# A nanobody on the helical face of Eubacterium MIF

The nanobody in this series covers a largely helical surface of macrophage migration inhibitory factor (MIF) from Eubacterium. Alanines and a glycine make up a low-lying patch, joined by leucine, proline and methionine side chains. Charged and polar groups, many of them glutamates, complete the site.

Target sequence: MPYIQISLSKKLTDEEKRALAAGVAALVPMLPGKPGDRAIVQIDDGCSLYRGGEPAACAFMETRLYGKTPEPYLRAYTEKLFELFEEQLGYGGNQIYFNILELDHWGSKGSLR

Starting nanobody: QVQLQESGGGLVQPGGSLRLSCAASGFTLGHHFMYWVRQAPEKGLEWVSTIASYSDYAYYKDSVKGRFTVSRDNAKNTLYLQMNSLKPEDAAQYYCARFRAQLQSGSGEKYRGQGTQVTVSS

All structures here are modelled, and all effects on binding are predicted from them rather than measured. Residues are numbered sequentially along each chain, without an antibody numbering scheme. Each variant is made from the incumbent, the best design so far, and compared with it.

## 1. Y35I

Tyr35 in the binder's CDR1 rests on the target's Ala19 and forms hydrogen bonds to that residue's backbone and to Gln88. Per the model, Y35I probably lowers affinity for the target sharply.

The variant cannot be placed reliably on MIF. Isoleucine is shorter and has no hydroxyl, so the likely cost is the polar link between two segments of the target. The starting design remains the incumbent.

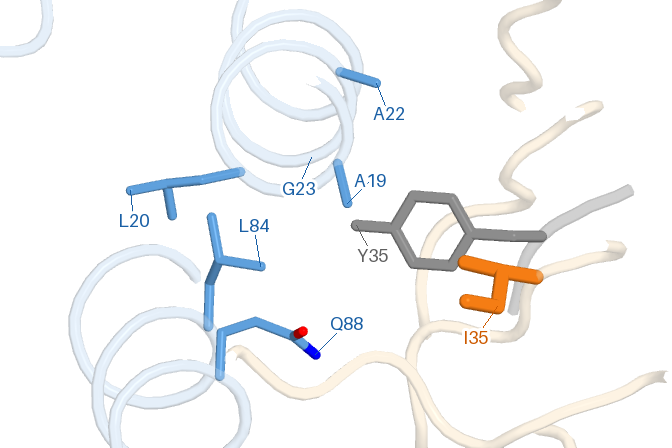
Y35I, with the old side chain in gray, the new one in orange, and target residues including Ala19 and Gln88 in blue. Only one of the repeated predictions is pictured each time, with dashes for its possible hydrogen bonds; the text goes by what most predictions agree on, which may be fewer bonds.

## 2. F99H

Phe99 in CDR3 lies against the target's Glu15 and Ala19. Set against the incumbent, the F99H variant is predicted to be a far weaker binder.

No dependable bound structure emerges. Histidine keeps a flat ring, but a smaller and more polar one, which may cover the methyl group of Ala19 poorly.

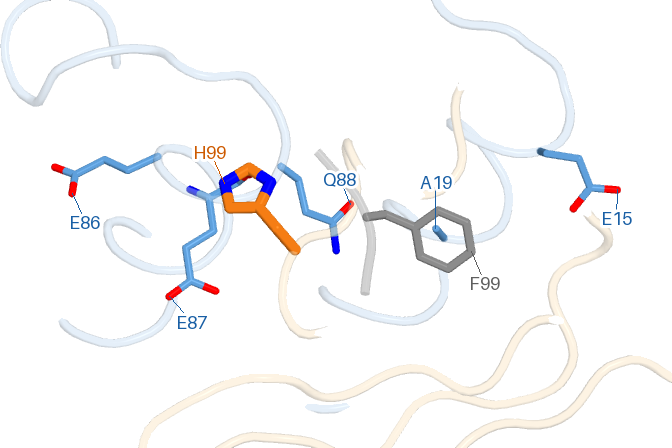
F99H, with target residues including Glu15, Ala19 and Gln88.

## 3. G106R

Gly106 in CDR3 has no lasting contact with the target. When binding is computed for G106R, the mutation hurts it badly.

The binding mode becomes uncertain, and the contacts do not explain why. Glycine allows backbone angles that other residues resist, so the loop may need it to take its shape.

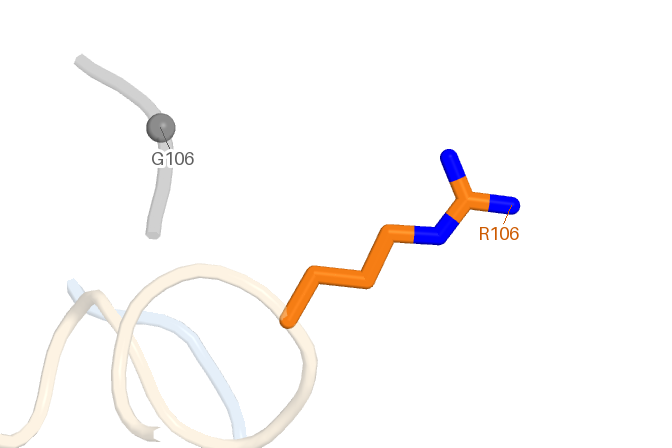
G106R laid onto the incumbent's pose, with no target residue near enough to draw.

## 4. A101F and G106Y

The binder's Ala101 touches the target's Glu16 and shares a backbone-to-backbone hydrogen bond with Gln88, while binder Gly106 has no steady partner. Against the incumbent, A101F with G106Y is predicted to leave the nanobody a much poorer binder.

The model finds no convincing placement. Two aromatic rings replacing very small residues could crowd the interface or reshape CDR3, but their separate effects are unknown.

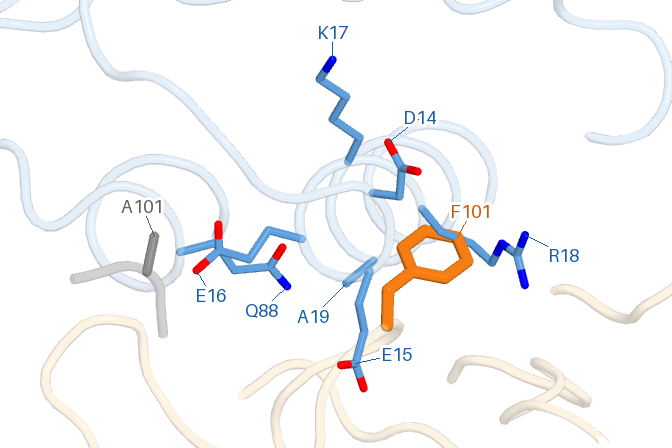
A101F laid onto the incumbent's pose, with target residues including Glu15, Glu16 and Gln88.

## 5. Y57R

Tyr57 in CDR2 covers the target's Pro29 and Met30. The Y57R variant is expected to bind far less strongly.

Its position on MIF is unresolved. Proline rings and methionine side chains both pair well with an aromatic face, and a flexible, charged arginine is presumably a poor substitute on this nonpolar patch.

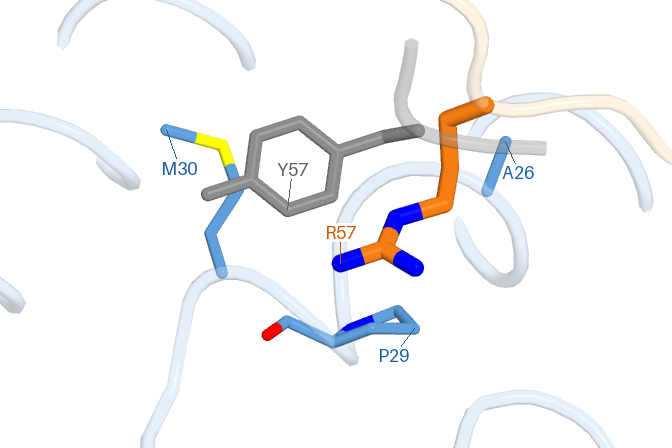
Y57R beside the target's Ala26, Pro29 and Met30.

## 6. F33Q

Phe33 in CDR1 sits over the target's Gly23 and against Leu27 and Leu84. By the model's estimate, F33Q probably causes a large fall in affinity.

No trustworthy complex results. A glycine in a helix leaves room for a ring to approach closely, and the leucines make that space hydrophobic. Glutamine would probably fill it less well while burying a polar amide.

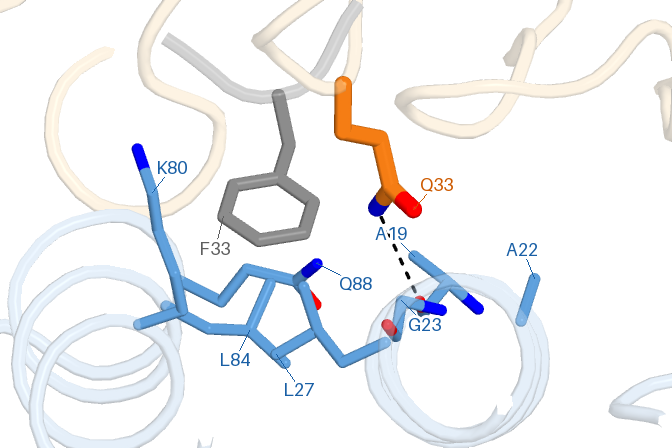
F33Q among target residues including Gly23, Leu27 and Leu84.

## 7. Y35Q and T50S

The binder's Tyr35 links the target's Ala19 and Gln88, and Thr50 in CDR2 touches the target's Ala22. Compared with the incumbent, the variant carrying Y35Q and T50S is modelled as a much weaker binder.

Its contacts cannot be assigned. Glutamine can form hydrogen bonds but lacks tyrosine's ring and reach, and serine lacks threonine's methyl group. The Y35I result suggests that losing the tyrosine could be enough, though neither mutation is isolated here.

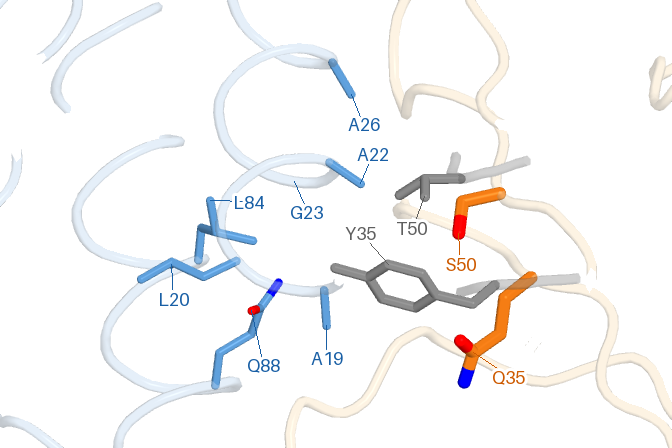
Y35Q and T50S, with target residues including Ala19, Ala22 and Gln88.

## 8. A101L and S105G

In CDR3, Ala101 meets the target's Glu16 and the backbone of Gln88, whereas Ser105 makes no persistent contact. Evaluated together, A101L and S105G severely hurt predicted binding.

The model gives no clear bound arrangement. Leucine adds bulk where the two backbones meet, and glycine may loosen the loop. This pair alone cannot distinguish those explanations.

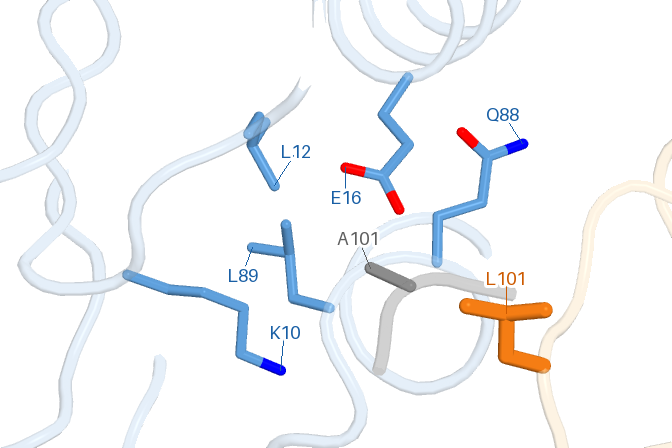
A101L laid onto the incumbent's pose, with target residues including Glu16, Gln88 and Leu89.

## 9. F99I

This mutation replaces the binder's Phe99 ring, which contacts the target's Glu15 and Ala19, with a branched aliphatic group. F99I is predicted to leave the nanobody a far poorer binder than the incumbent.

There is no reliable pose to inspect. Taken with F99H, the result suggests that neither hydrophobicity nor a small ring is sufficient, and that the site prefers a broad aromatic face.

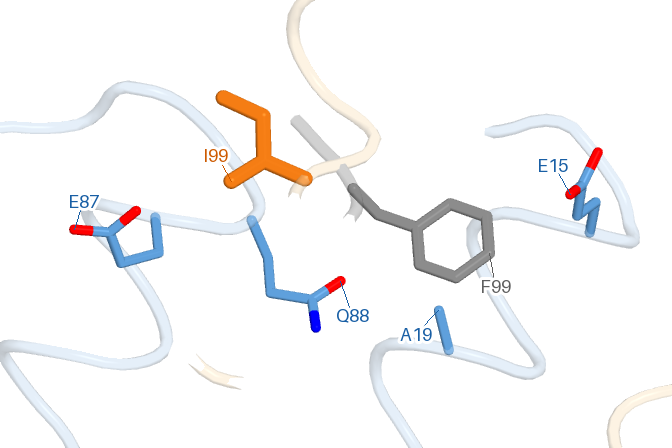
F99I near the target's Glu15, Ala19, Glu87 and Gln88.

## 10. A101L

Here the binder's Ala101, in contact with the target's Glu16 and Gln88, changes on its own. The A101L variant probably binds much less strongly, according to the model.

The complex is again ill defined, so leucine is damaging even without S105G. A plausible reading, which also fits the variant containing A101F, is that only a small side chain lets this backbone approach Gln88.

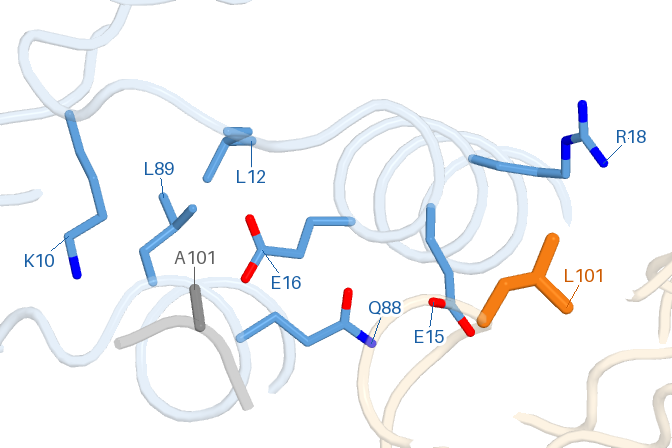
A101L alone, laid onto the incumbent's pose, with target residues including Leu12, Glu16 and Gln88.

## 11. F33I

Isoleucine replaces the binder's Phe33 at its contact with the target's Gly23, Leu27 and Leu84. Per the model, F33I probably lowers affinity greatly.

The variant takes up no credible position. Since polar glutamine and nonpolar isoleucine both fare badly, the length and flat shape of phenylalanine seem to matter. The incumbent is still the starting design.

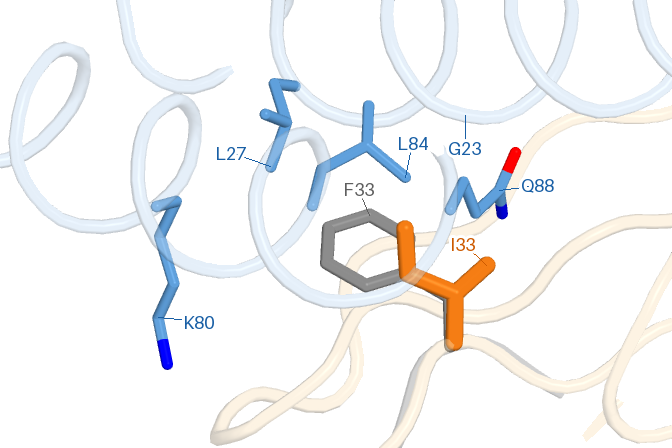
F33I laid onto the incumbent's pose, with target residues including Gly23, Leu27 and Leu84.

## 12. Y59L and Q102G

Tyr59 in CDR2 spreads over the target's Ala22, Ala25, Ala26, Gly36 and Asp37. Gln102 in CDR3 only grazes the target's Lys10 and Glu16. Set against the incumbent, the variant with Y59L and Q102G is predicted to be a stronger binder, and both mutations are carried forward.

Leu59 keeps the tyrosine's contacts except Gly36 in this model. The backbone of Gly102 forms a hydrogen bond to Glu16, and the binder's Phe99 now also touches the target's Gln88. Leucine may suit the alanine-rich patch, and glycine may let CDR3 settle closer, but the gain cannot be assigned to either alone.

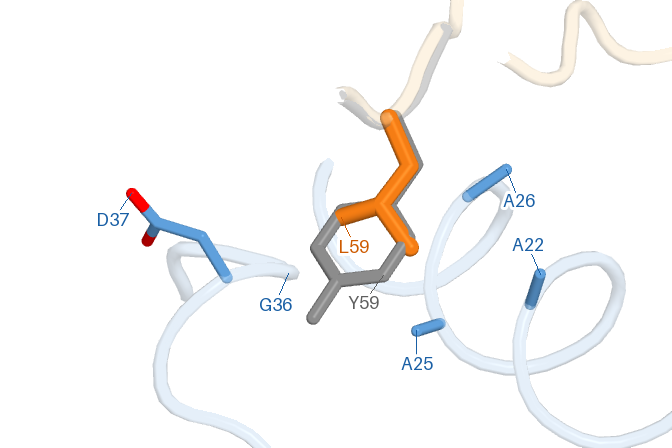
Y59L against the target's Ala22, Ala25, Ala26, Gly36 and Asp37.

## 13. F99Y

In the new incumbent, Phe99 contacts the target's Glu15, Ala19 and Gln88. When binding is computed for F99Y, the mutation helps it, and this variant becomes the incumbent.

Tyr99 still lies on Glu15 and Ala19 and adds a hydrogen bond to Glu15. Elsewhere, binder Arg112 gains a salt bridge to Glu15 and binder Tyr54 meets the target's Leu27 and Lys80, while binder Gly102 loses its bond to the target's Glu16. Tyrosine probably succeeds because it keeps the six-membered ring that histidine and isoleucine lack while offering the glutamate a hydrogen-bond donor.

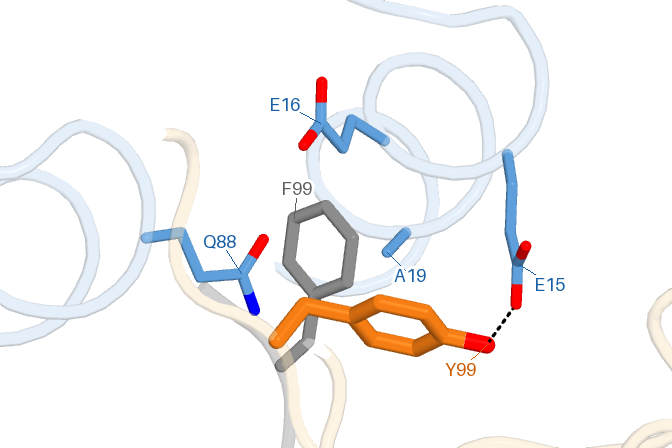
F99Y with the target's Glu15, Glu16, Ala19 and Gln88.

## 14. Y54M

Tyr54 in CDR2 forms a hydrogen bond to the backbone of the target's Ala26 and leans on Ala26, Leu27, Met30 and Lys80. Against the incumbent, Y54M is predicted to leave the nanobody a better binder, and the mutation is kept.

Met54 merely brushes Lys80, so its own contacts do not explain the gain. The binder's Phe33 and Ser53 gain backbone hydrogen bonds to the target's Glu87 and Lys80, respectively, and binder Thr50 gains contact with target Ala22. In exchange, binder Phe33 and Tyr57 lose touch with Ala26, and binder Arg98 loses its salt bridge to Glu87. Removing the ring may allow the neighboring loops to seat more favorably.

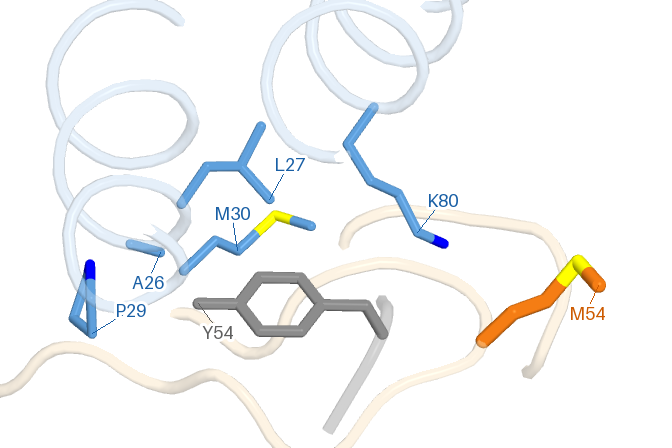
Y54M with the target's Ala26, Leu27, Pro29, Met30 and Lys80.

## 15. Y99F

The binder's Tyr99 rests on the target's Glu15 and Ala19 and is hydrogen-bonded to the glutamate. The Y99F variant, which restores phenylalanine with Met54 now present, is expected to bind far less strongly.

The ring keeps both packing partners, but the hydrogen bond disappears, as does the salt bridge from binder Arg112 to Glu15. Renewed contact between binder Ala101 and target Glu16 does not compensate. The salt bridge comes and goes with the hydroxyl, which suggests that tyrosine organizes a polar network around Glu15. Tyr99 stays.

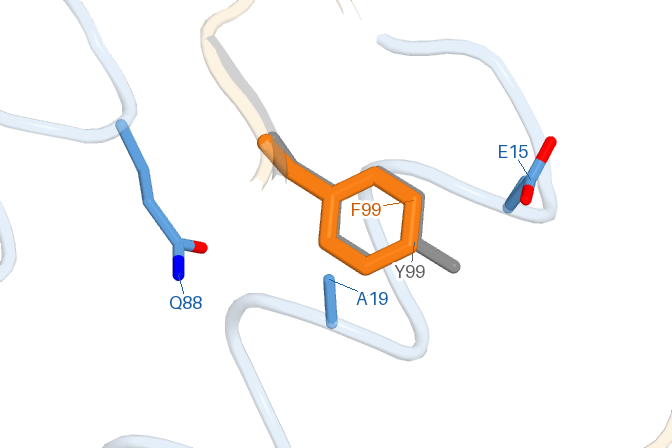
Y99F beside the target's Glu15, Ala19 and Gln88.

## 16. S53Y

Ser53 in CDR2 forms a hydrogen bond to the target's Glu83 and, through its backbone, to Lys80. Per the model, S53Y probably lowers affinity for the target.

Tyr53 retains the backbone bond and lies against both residues, but loses the hydrogen bond to Glu83. The added packing apparently does not replace a short, well-placed hydroxyl.

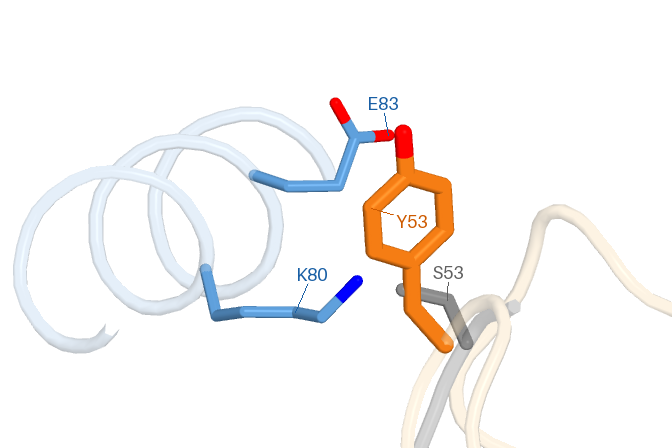
S53Y with the target's Lys80 and Glu83.

## 17. S53E

Glutamate replaces the binder's Ser53, the hydrogen-bond partner of the target's Lys80 and Glu83. Set against the incumbent, the S53E variant is predicted to be a weaker binder.

Glu53 keeps the backbone bond, rests on Lys80 and forms a salt bridge with it, but also brings its negative charge close to Glu83. As with tyrosine, the hydrogen bond to Glu83 is gone. That loss and the repulsion probably outweigh the new ion pair.

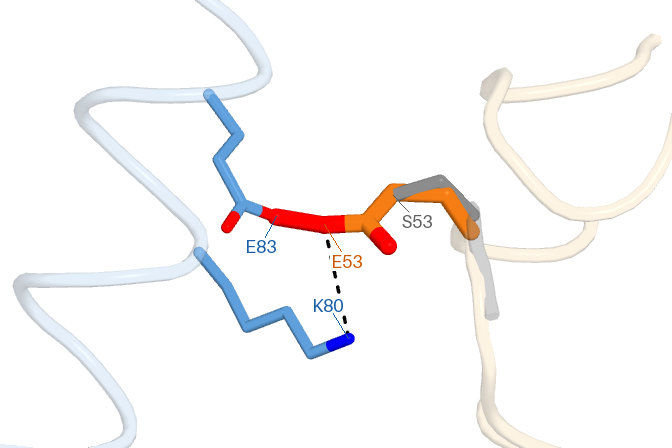
S53E with the target's Lys80 and Glu83.

## 18. T50V and Y99K

The binder's Thr50 touches the target's Ala22, while binder Tyr99 covers Ala19 and Glu15 and donates a hydrogen bond to the latter. Evaluated together, T50V and Y99K greatly hurt predicted binding.

The model cannot settle on a complex. Lysine could in principle pair with Glu15, but it lacks the ring that the other variants at position 99 point to. Valine also removes a hydroxyl, and its share of the loss is unknown. Neither mutation is kept.

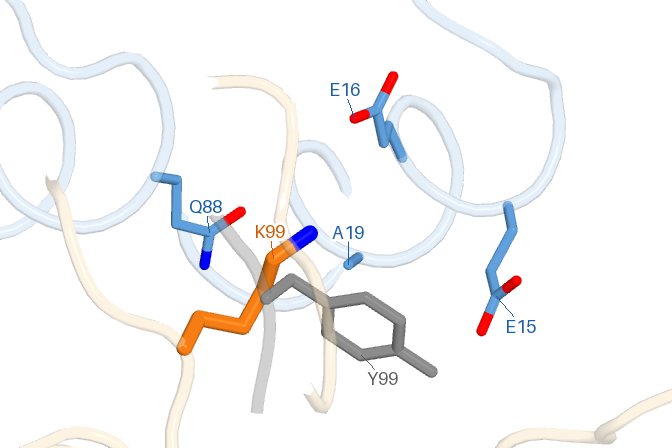
Y99K with the target's Glu15, Glu16, Ala19 and Gln88.

## What this surface asks of a binder

The best design overall is variant 14, which carries Y54M, Y59L, F99Y and Q102G. It is predicted to bind far better than the start, and its interface is modelled with confidence.

Final nanobody: QVQLQESGGGLVQPGGSLRLSCAASGFTLGHHFMYWVRQAPEKGLEWVSTIASMSDYALYKDSVKGRFTVSRDNAKNTLYLQMNSLKPEDAAQYYCARYRAGLQSGSGEKYRGQGTQVTVSS

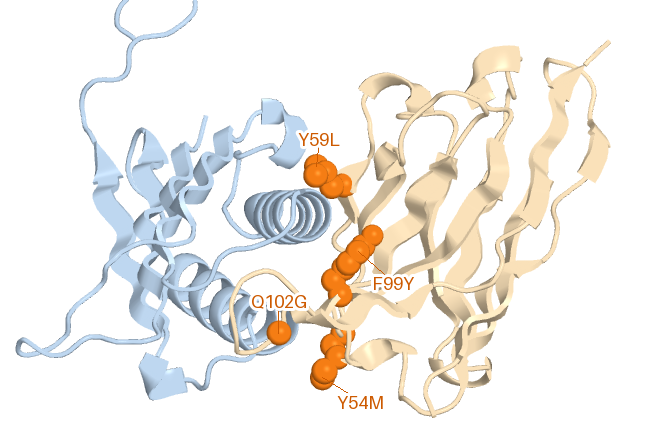
The whole final complex, with the target in pale blue, the binder in pale orange, and side chains that differ from the start as orange spheres.

The predictions favor aromatic rings on the target's small and nonpolar helical residues. Binder Phe33 covers Gly23, Leu27 and Leu84, binder Tyr35 links Ala19 to Gln88, and binder Tyr57 lies on Pro29 and Met30. At binder position 99 they favor tyrosine, whose hydroxyl joins binder Lys110 and Arg112 around the target's Glu15 in the final model.

Elsewhere in the binder they favor smaller side chains: serine at 53 for the target's Glu83, alanine at 101 where the backbones meet, and glycine at 106, possibly for loop shape. Leu59 and Gly102 are supported as a pair, and methionine is preferred to tyrosine at 54 despite touching less of the target.

The predictions argue against giving up the six-membered rings at binder positions 33, 35, 57 and 99, and against adding bulk at 101 or 106. They also disfavor an acidic residue at 53, where pairing with the target's Lys80 brings it close to Glu83.